Mutations in a nanobody designed against a bacterial head-tail adaptor protein

The target is a head-tail adaptor protein from bacteria, or possibly one domain of it. The site combines a helix, neighbouring strands and nearby loops.

Target sequence: MKSRFSRYNDGMLYVCEQRQQDTDFSAVKNARSMKDLNKILKLAYEERSKRDEDIQFAESIGRSLSMKVKTRSNEKVDSTKKITIGDKLYSIINIDHDRTAKEMYLYLEEERTIK

Starting nanobody (VHH) sequence: QVQLQESGGGLVQPGGSLRLSCAASGSISSNNLMGWYRQTPGNQRELVATITTLGFTKYADSLKGRFTISRENAENTVYLQMNSLKPEDTAIYYCKYLGLSERGPSKSYWGQGTQVTVSS

Modelled complex:
Amino acid sequence: MKSRFSRYNDGMLYVCEQRQQDTDFSAVKNARSMKDLNKILKLAYEERSKRDEDIQFAESIGRSLSMKVKTRSNEKVDSTKKITIGDKLYSIINIDHDRTAKEMYLYLEEERTIK
Amino acid sequence: QVQLQESGGGLVQPGGSLRLSCAASGSISSNNLMGWYRQTPGNQRELVATITTLGFTKYADSLKGRFTISRENAENTVYLQMNSLKPEDTAIYYCKYLGLSERGPSKSYWGQGTQVTVSS
């Protein structure tokens, strides 16, 4: 097994809650900036290559796979959360947990750049 | 291996409703997509609706509003509620399963199909 420091070396991501079900004002706020996202968790990640079947999975639900990342597993991460990496916002379109290795793969669709 | 057991098809009058079920068993991946396609003689299978274990859905545009897909993850079962049925909905409805695995090959399976007939 490689050391902890040789894994998840591609950067840091934030897991964010989007303010859903708010008033009309809140919907407008969610479109504006990083400040409108509630960051609940920070994870180191490793980018993984997209396989043909990963792309097929996304296309079968009308989505586009922008990025696949591997992180340590965390139970707070589910499909209601968003991901930021740098100034990019991503939707989680699939999560694959490897419970033996205590890792998870996040399948990400880029939504937009946020400021 | 994954086996798909479809049920709920049959004969119904125009304007009626049916609920299809598809239960997946065997080596079920925790990440999967299940759904329904339909086929008439001489044509390719066409999308009806799909749903992932995370609840993401896709519907054929023409069917949205009349058909609703749902799933029960604990039993690996998906349902298709079909309302306001029309004669043009007559087809064989196939359940589809696509499982993703980072630790082995991803696999795709089709059910045997269940006939839906909308006729007076």

Numbering is sequential along each chain and follows no antibody scheme. All structures and binding effects described here are computed, not measured.

The target's helix presents E53, Q56, F57, S60 and I61, while its strands contribute K68, I92 through D98, Y105 and Y107. In the starting complex, binder L33 in CDR1 lies on the helix, and CDR2 surrounds target I61. CDR3 runs from the helix to a charged region around target R51, K68, D96 and D98. All mutations are in the binder.

1. K58D likely disfavors complex formation by a large margin. Binder K58 in CDR2 rests against target I61 and G62, and with aspartate there the nanobody cannot be placed reliably. A short carboxylate is probably a poor substitute for the long aliphatic stem of lysine on this surface. The starting design remains the running best.

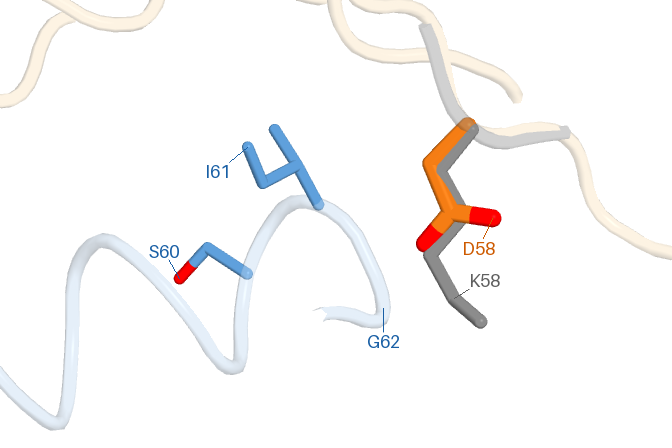
K58D is overlaid on the earlier pose near target S60, I61 and G62, with the old side chain gray, the new one orange and target residues blue. Each close-up shows one of several predicted models, with close polar atoms joined by dashes; the text counts only contacts that most of the models share.

2. As a result of L98F, predicted affinity toward the target rises sharply. The CDR3 leucine contacts target Q56 and F57, whereas phenylalanine contacts target E53 and F57. The larger ring plausibly covers more of the helix and gives target F57 an aromatic partner. L98F is carried forward.

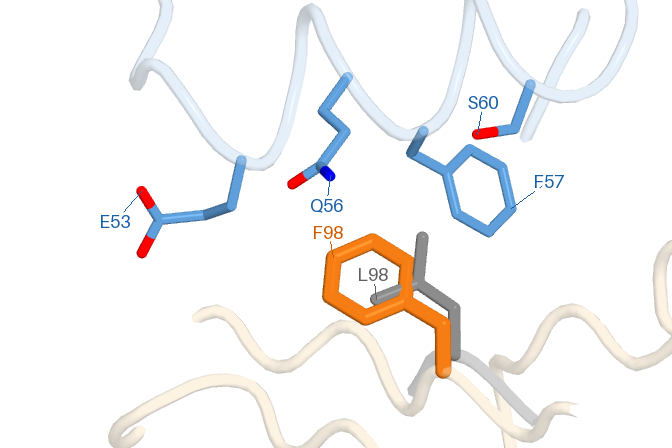
L98F is shown with target E53, Q56, F57 and S60.

3. The model suggests that F56R/K58Y/F98L leaves affinity for the target far lower than before. No dependable complex is obtained. The mutations put a charge where binder F56 meets target I61, R63, I92 and I93, place tyrosine at position 58, and reverse the preceding gain. Their separate effects are unresolved, and none is kept.

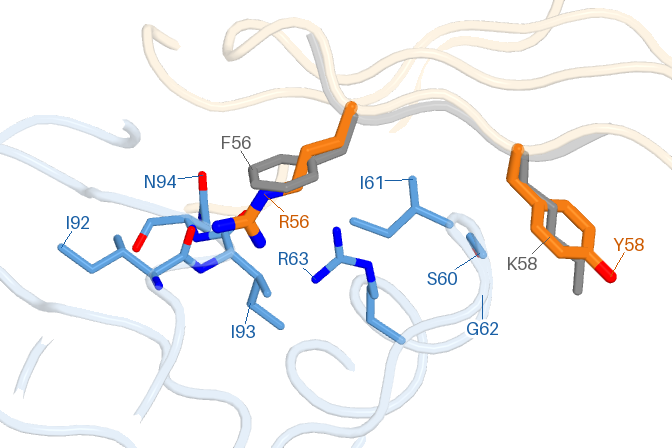
F56R and K58Y are overlaid on the earlier pose near target I61, G62, R63, I92 and I93.

4. In the L33D/L100T/S106N variant, the predicted bond with the target is much weaker than in the running best. Binder L33 and L100 both contact target F57 beforehand, and binder S106 touches target E53. The new binding geometry is uncertain. Removing nonpolar cover from target F57 is a plausible cause, and the variant is discarded.

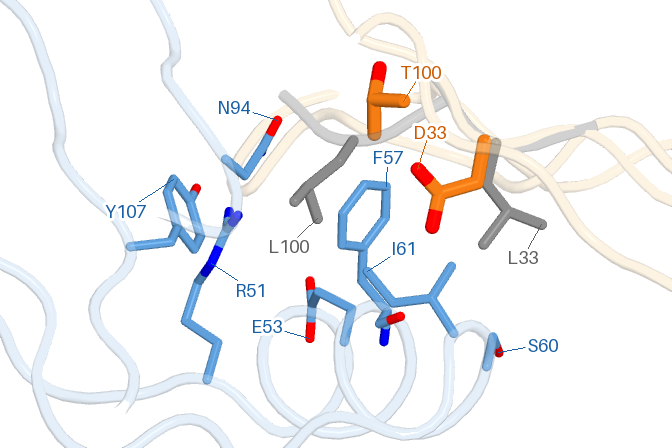
L100T and L33D are overlaid on the earlier pose near target E53, F57, S60 and Y107.

5. K58L likely favors complex formation. Leucine retains the contacts of lysine with target I61 and G62, and binder F98 adds one with target Q56. An aliphatic side chain presumably suits target I61 because it offers nonpolar contact without a charged group to keep hydrated. K58L joins L98F in the running best.

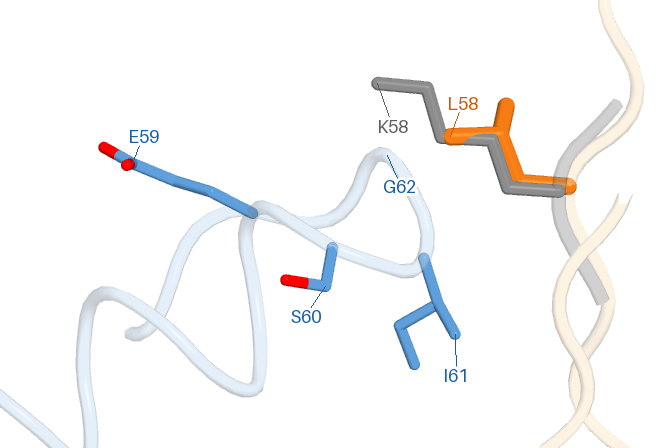
K58L is shown with target E59, S60, I61 and G62.

6. As a result of L54E/F98L/E102W, much of the predicted affinity is lost. The model settles on no trustworthy arrangement. Tryptophan cannot reproduce the salt bridges from binder E102 to target R51 and K68, but the variant also loses the ring at position 98 and puts a charge where binder L54 meets target S79 and N94. The set is dropped.

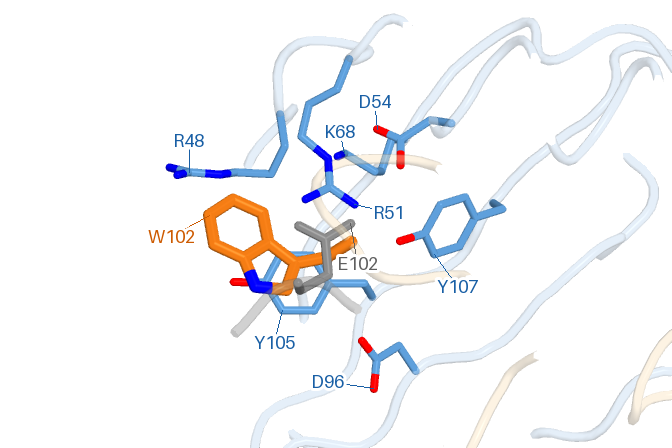
E102W is overlaid on the earlier pose near target R51, K68, D96, Y105 and Y107.

7. The model suggests that N31K/F98I/E102F leaves affinity far below that of the running best. The placement of the nanobody is again doubtful. Lysine replaces binder N31, which hydrogen-bonds to target D96, while CDR3 loses both its helix-facing ring and its salt-bridging carboxylate. Any of these changes may contribute, and none is retained.

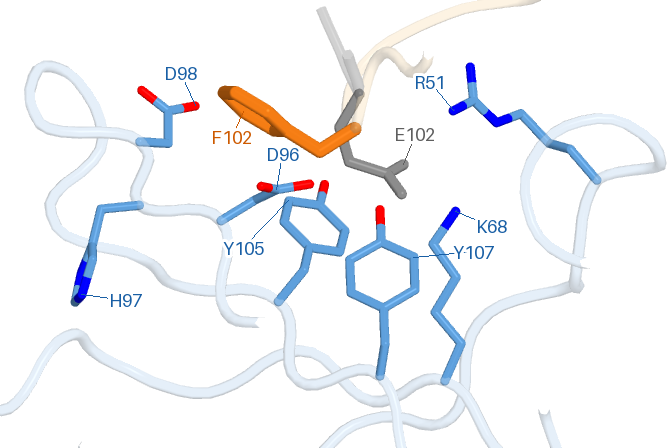
E102F is shown with target R51, K68, D96, Y105 and Y107.

8. In the F56G/F98D/S101N variant, modelled binding is far weaker than in the running best. No reliable pose emerges, plausibly because aromatic contacts with both the helix and the strand bearing target I92 are removed. Binder S101 has a backbone hydrogen bond with target R51 beforehand, and the effect of replacing it is not isolated. The variant is set aside.

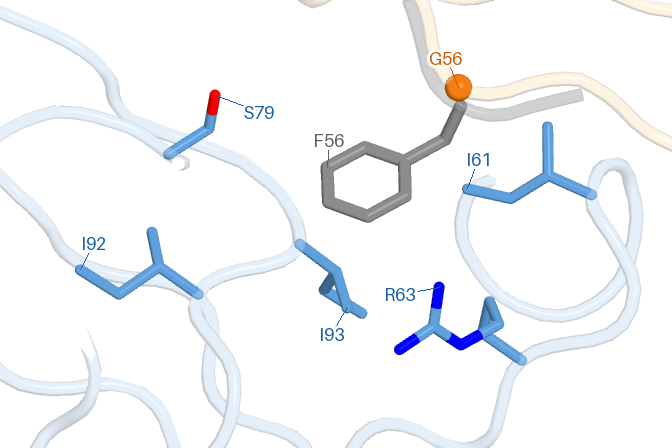
F56G is overlaid on the earlier pose near target I61, R63, S79, I92 and I93.

9. S29L likely leaves complex formation essentially unaffected. Neither side chain at this CDR1 position makes a persistent contact with the target. Nearby, binder N31 exchanges its packing on target N94 and D96 and its hydrogen bond to D96 for a hydrogen bond to N94, apparently at little net cost. The running best keeps serine.

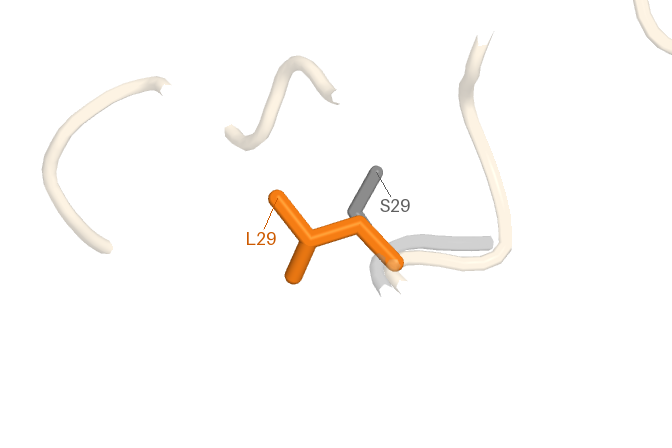
S29L is shown with no target residue close enough to be drawn.

10. As a result of L58H, predicted affinity falls steeply. Histidine still touches target I61 and G62, but binder F56 loses target I61, binder N31 no longer packs against target N94, and binder E102 loses its backbone hydrogen bond with target D96. Although binder L54 gains target I95, the polar ring appears to unsettle the wider interface. Leucine stays.

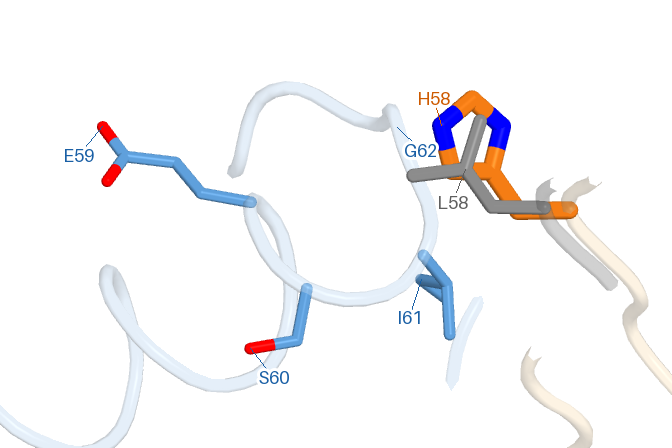
L58H is shown with target E59, S60, I61 and G62.

11. The model suggests that F56Y leaves affinity about where it was. Tyrosine preserves the CDR2 contacts with target I61, R63, I92 and I93, loses target S79, and hydrogen-bonds to the backbone of target I92. The shared ring seems to matter more than the added hydroxyl. The running best keeps phenylalanine.

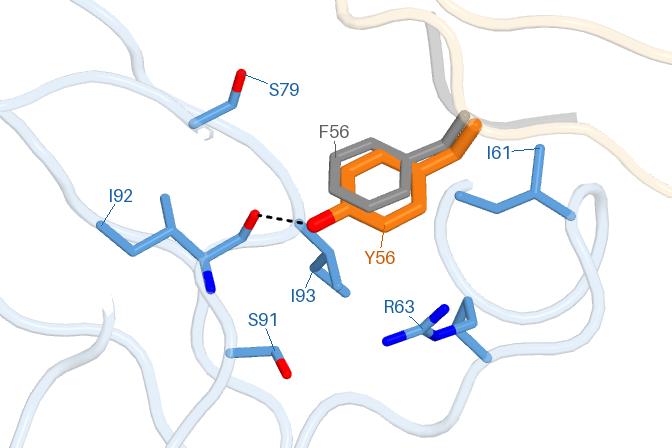
F56Y is shown with target I61, R63, S79, I92 and I93.

12. In the R103H variant, the computed bond with the target is much weaker than in the running best. Binder R103 in CDR3 forms a salt bridge with target D96 and lies against target D98, while histidine offers only a hydrogen bond to D98. Being shorter and mostly uncharged, it probably complements this acidic patch poorly. Arginine is retained.

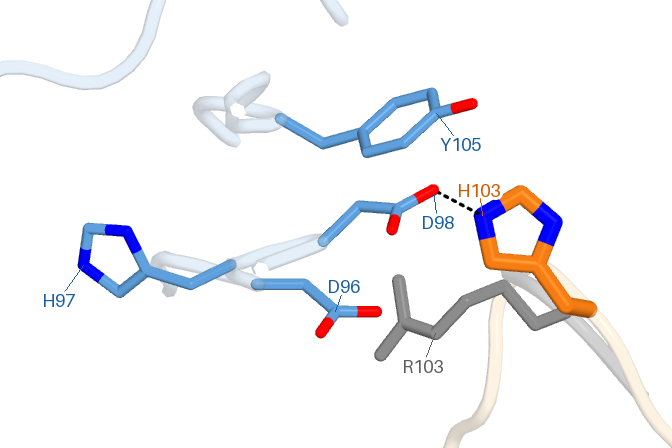
R103H is shown with target D96, H97, D98 and Y105.

13. N32K/L33V/T52S likely favors complex formation. Binder position 32 only grazes target F57 before and after. V33 keeps target F57 and I61 but gives up S60, and binder S52 keeps target I61 but gives up F57. Binder F56 also loses target S79. Smaller side chains may let the helix sit more comfortably, though the contacts do not explain the gain. All three mutations are carried forward together.

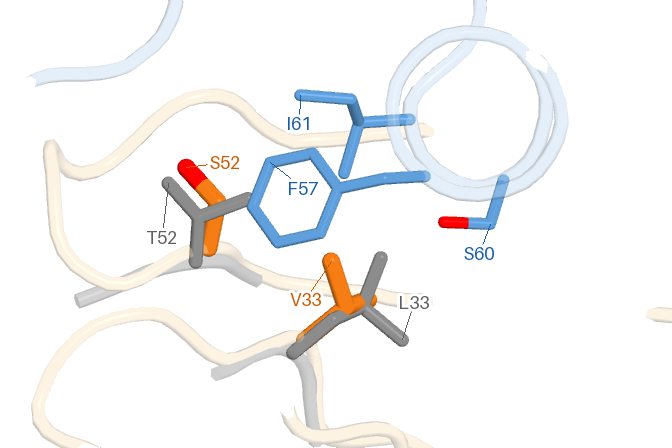
L33V and T52S are shown with target F57, S60 and I61.

14. As a result of L54P, affinity toward the target is expected to drop. Binder L54 in CDR2 contacts target S79 and N94, whereas proline reaches only S79. The reduced reach, and perhaps the constraint that proline places on the loop backbone, may account for the loss. The mutation is not kept.

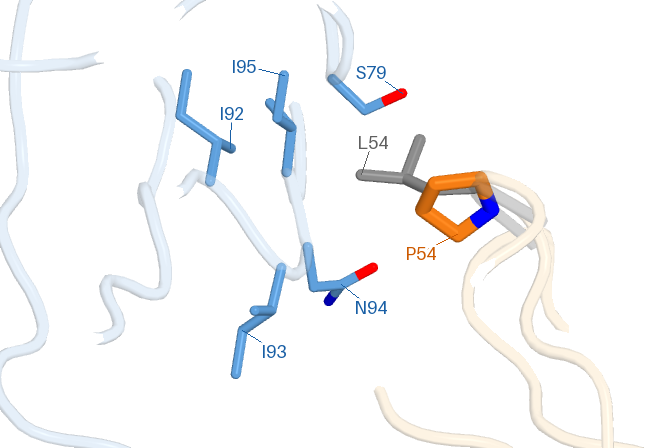
L54P is shown with target S79, I93, N94 and I95.

15. The model suggests that S52E/L54F/F56R leaves affinity much lower than before. Binder E52 adds a salt bridge to target R63, and binder F54 trades target N94 for T80. Binder R56 hydrogen-bonds to the backbone of target I61 and G62, but loses target I92 and I93 and sits near the like charge of target R63. Binder T50 also loses its hydrogen bond to target S60. The new polar contacts apparently fail to compensate, and the variant is discarded.

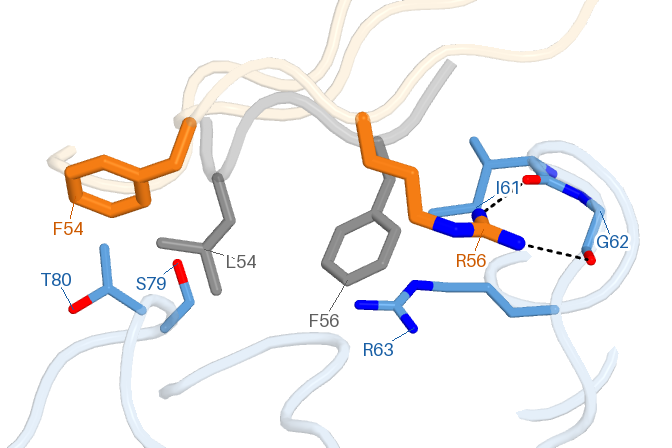
F56R and L54F are shown near target I61, G62, R63, S79 and T80, with the old binder overlaid on the new pose.

16. In the S106R variant, predicted binding is weaker than in the running best. Binder S106 in CDR3 touches target E53, but arginine finds no lasting partner despite its complementary charge. Binder R103 also loses its salt bridge to target D96 and its hydrogen bond to the backbone of target H97, suggesting that the longer side chain shifts the loop. Serine stays.

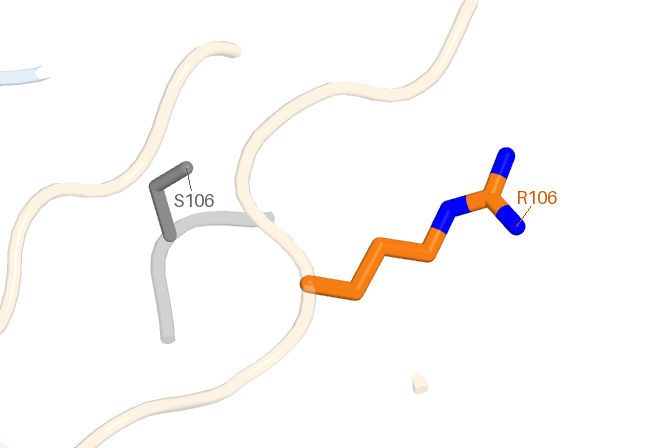
S106R is shown with the old binder overlaid on the new pose and no target residue close enough to be drawn.

17. S52I likely disfavors complex formation strongly. Isoleucine keeps target I61 and adds target F57, but binder V33 moves from target I61 to S60, and binder F56 loses target R63. The bulkier CDR2 side chain may crowd its neighbours against the helix, so that an extra contact comes at a net cost. The mutation is dropped.

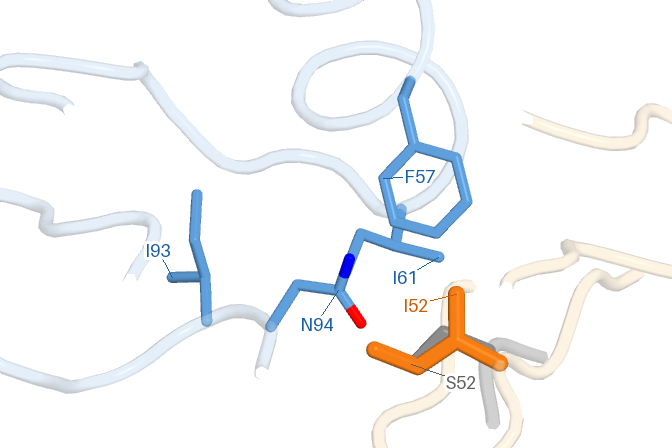
S52I is shown with target F57, I61, I93 and N94.

18. As a result of N31H/L58R/F98I, some predicted affinity is lost. Binder H31 gives up target N94 but hydrogen-bonds to target D96 and the I95 backbone, and binder R58 adds a hydrogen bond to the backbone of target E59. Binder I98 retains target F57 while losing E53 and Q56. Reduced helix coverage may outweigh the new bonds, although the effects are not separated. The running best is unchanged.

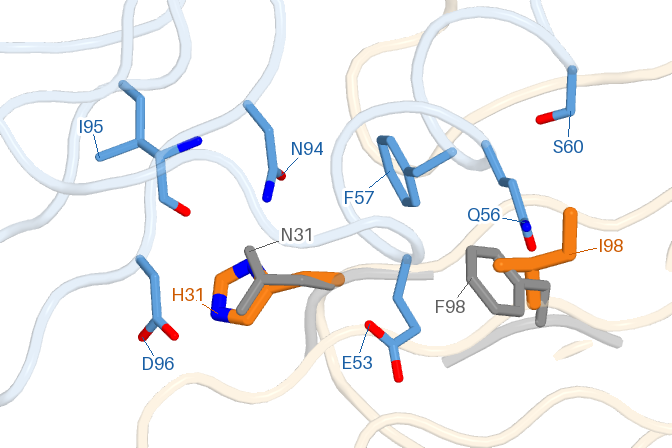
N31H and F98I are shown with target E53, Q56, F57, N94, I95 and D96.

19. The model suggests that R103T leaves affinity lower than before. Threonine only brushes target D98, and both the salt bridge to target D96 and the hydrogen bond to the backbone of target H97 disappear. As with histidine, the loss of length and positive charge is the probable cause. Arginine is kept.

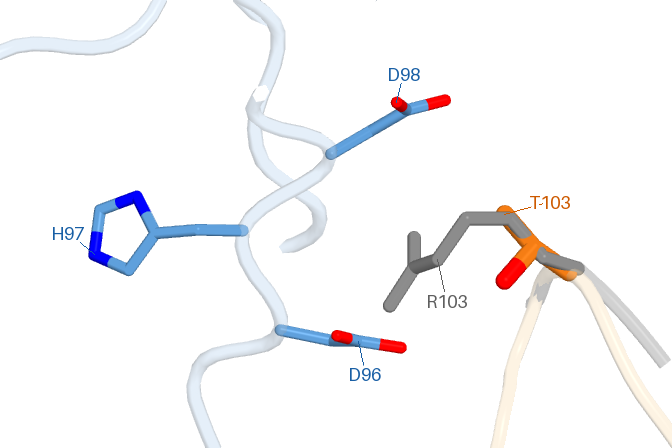
R103T is shown with target D96, H97 and D98.

The best design overall is variant 13, which carries N32K/L33V/T52S/K58L/L98F. It is predicted to bind far better than the starting nanobody, and its interface is modelled with confidence.

Final sequence: QVQLQESGGGLVQPGGSLRLSCAASGSISSNKVMGWYRQTPGNQRELVATISTLGFTLYADSLKGRFTISRENAENTVYLQMNSLKPEDTAIYYCKYFGLSERGPSKSYWGQGTQVTVSS

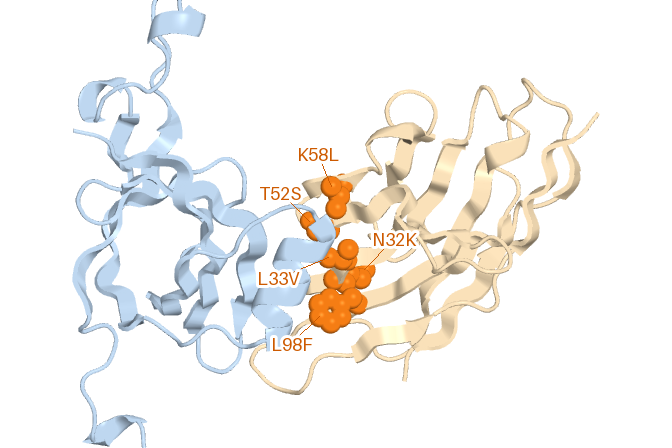
The final complex is shown with the target pale blue, the binder pale orange and the side chains that differ from the start as orange spheres.

The predictions favor a binder that covers target F57 and I61 with nonpolar side chains of suitable size. Phenylalanine at binder position 98 and leucine at 58 are each supported by a single mutation. Position 56 accepts phenylalanine or tyrosine against target I92 and I93, and leucine is preferred to proline at 54. Binder V33 and S52 are favored as a set with K32, while binder L100 and T50 complete the contacts with the helix but are not tested individually.

At the charged region, the predictions favor arginine at binder position 103, facing target D96 and D98, and serine over arginine at 106. Glutamate at 102 pairs with target R51 and K68, although it is replaced only alongside other mutations. The changes to avoid are aspartate or histidine at 58, a bulky residue at 52, a shorter uncharged residue at 103, and combinations that remove the rings at 56 or 98. Added hydrogen bonds or salt bridges do not improve predicted binding in the variants that give up this nonpolar packing.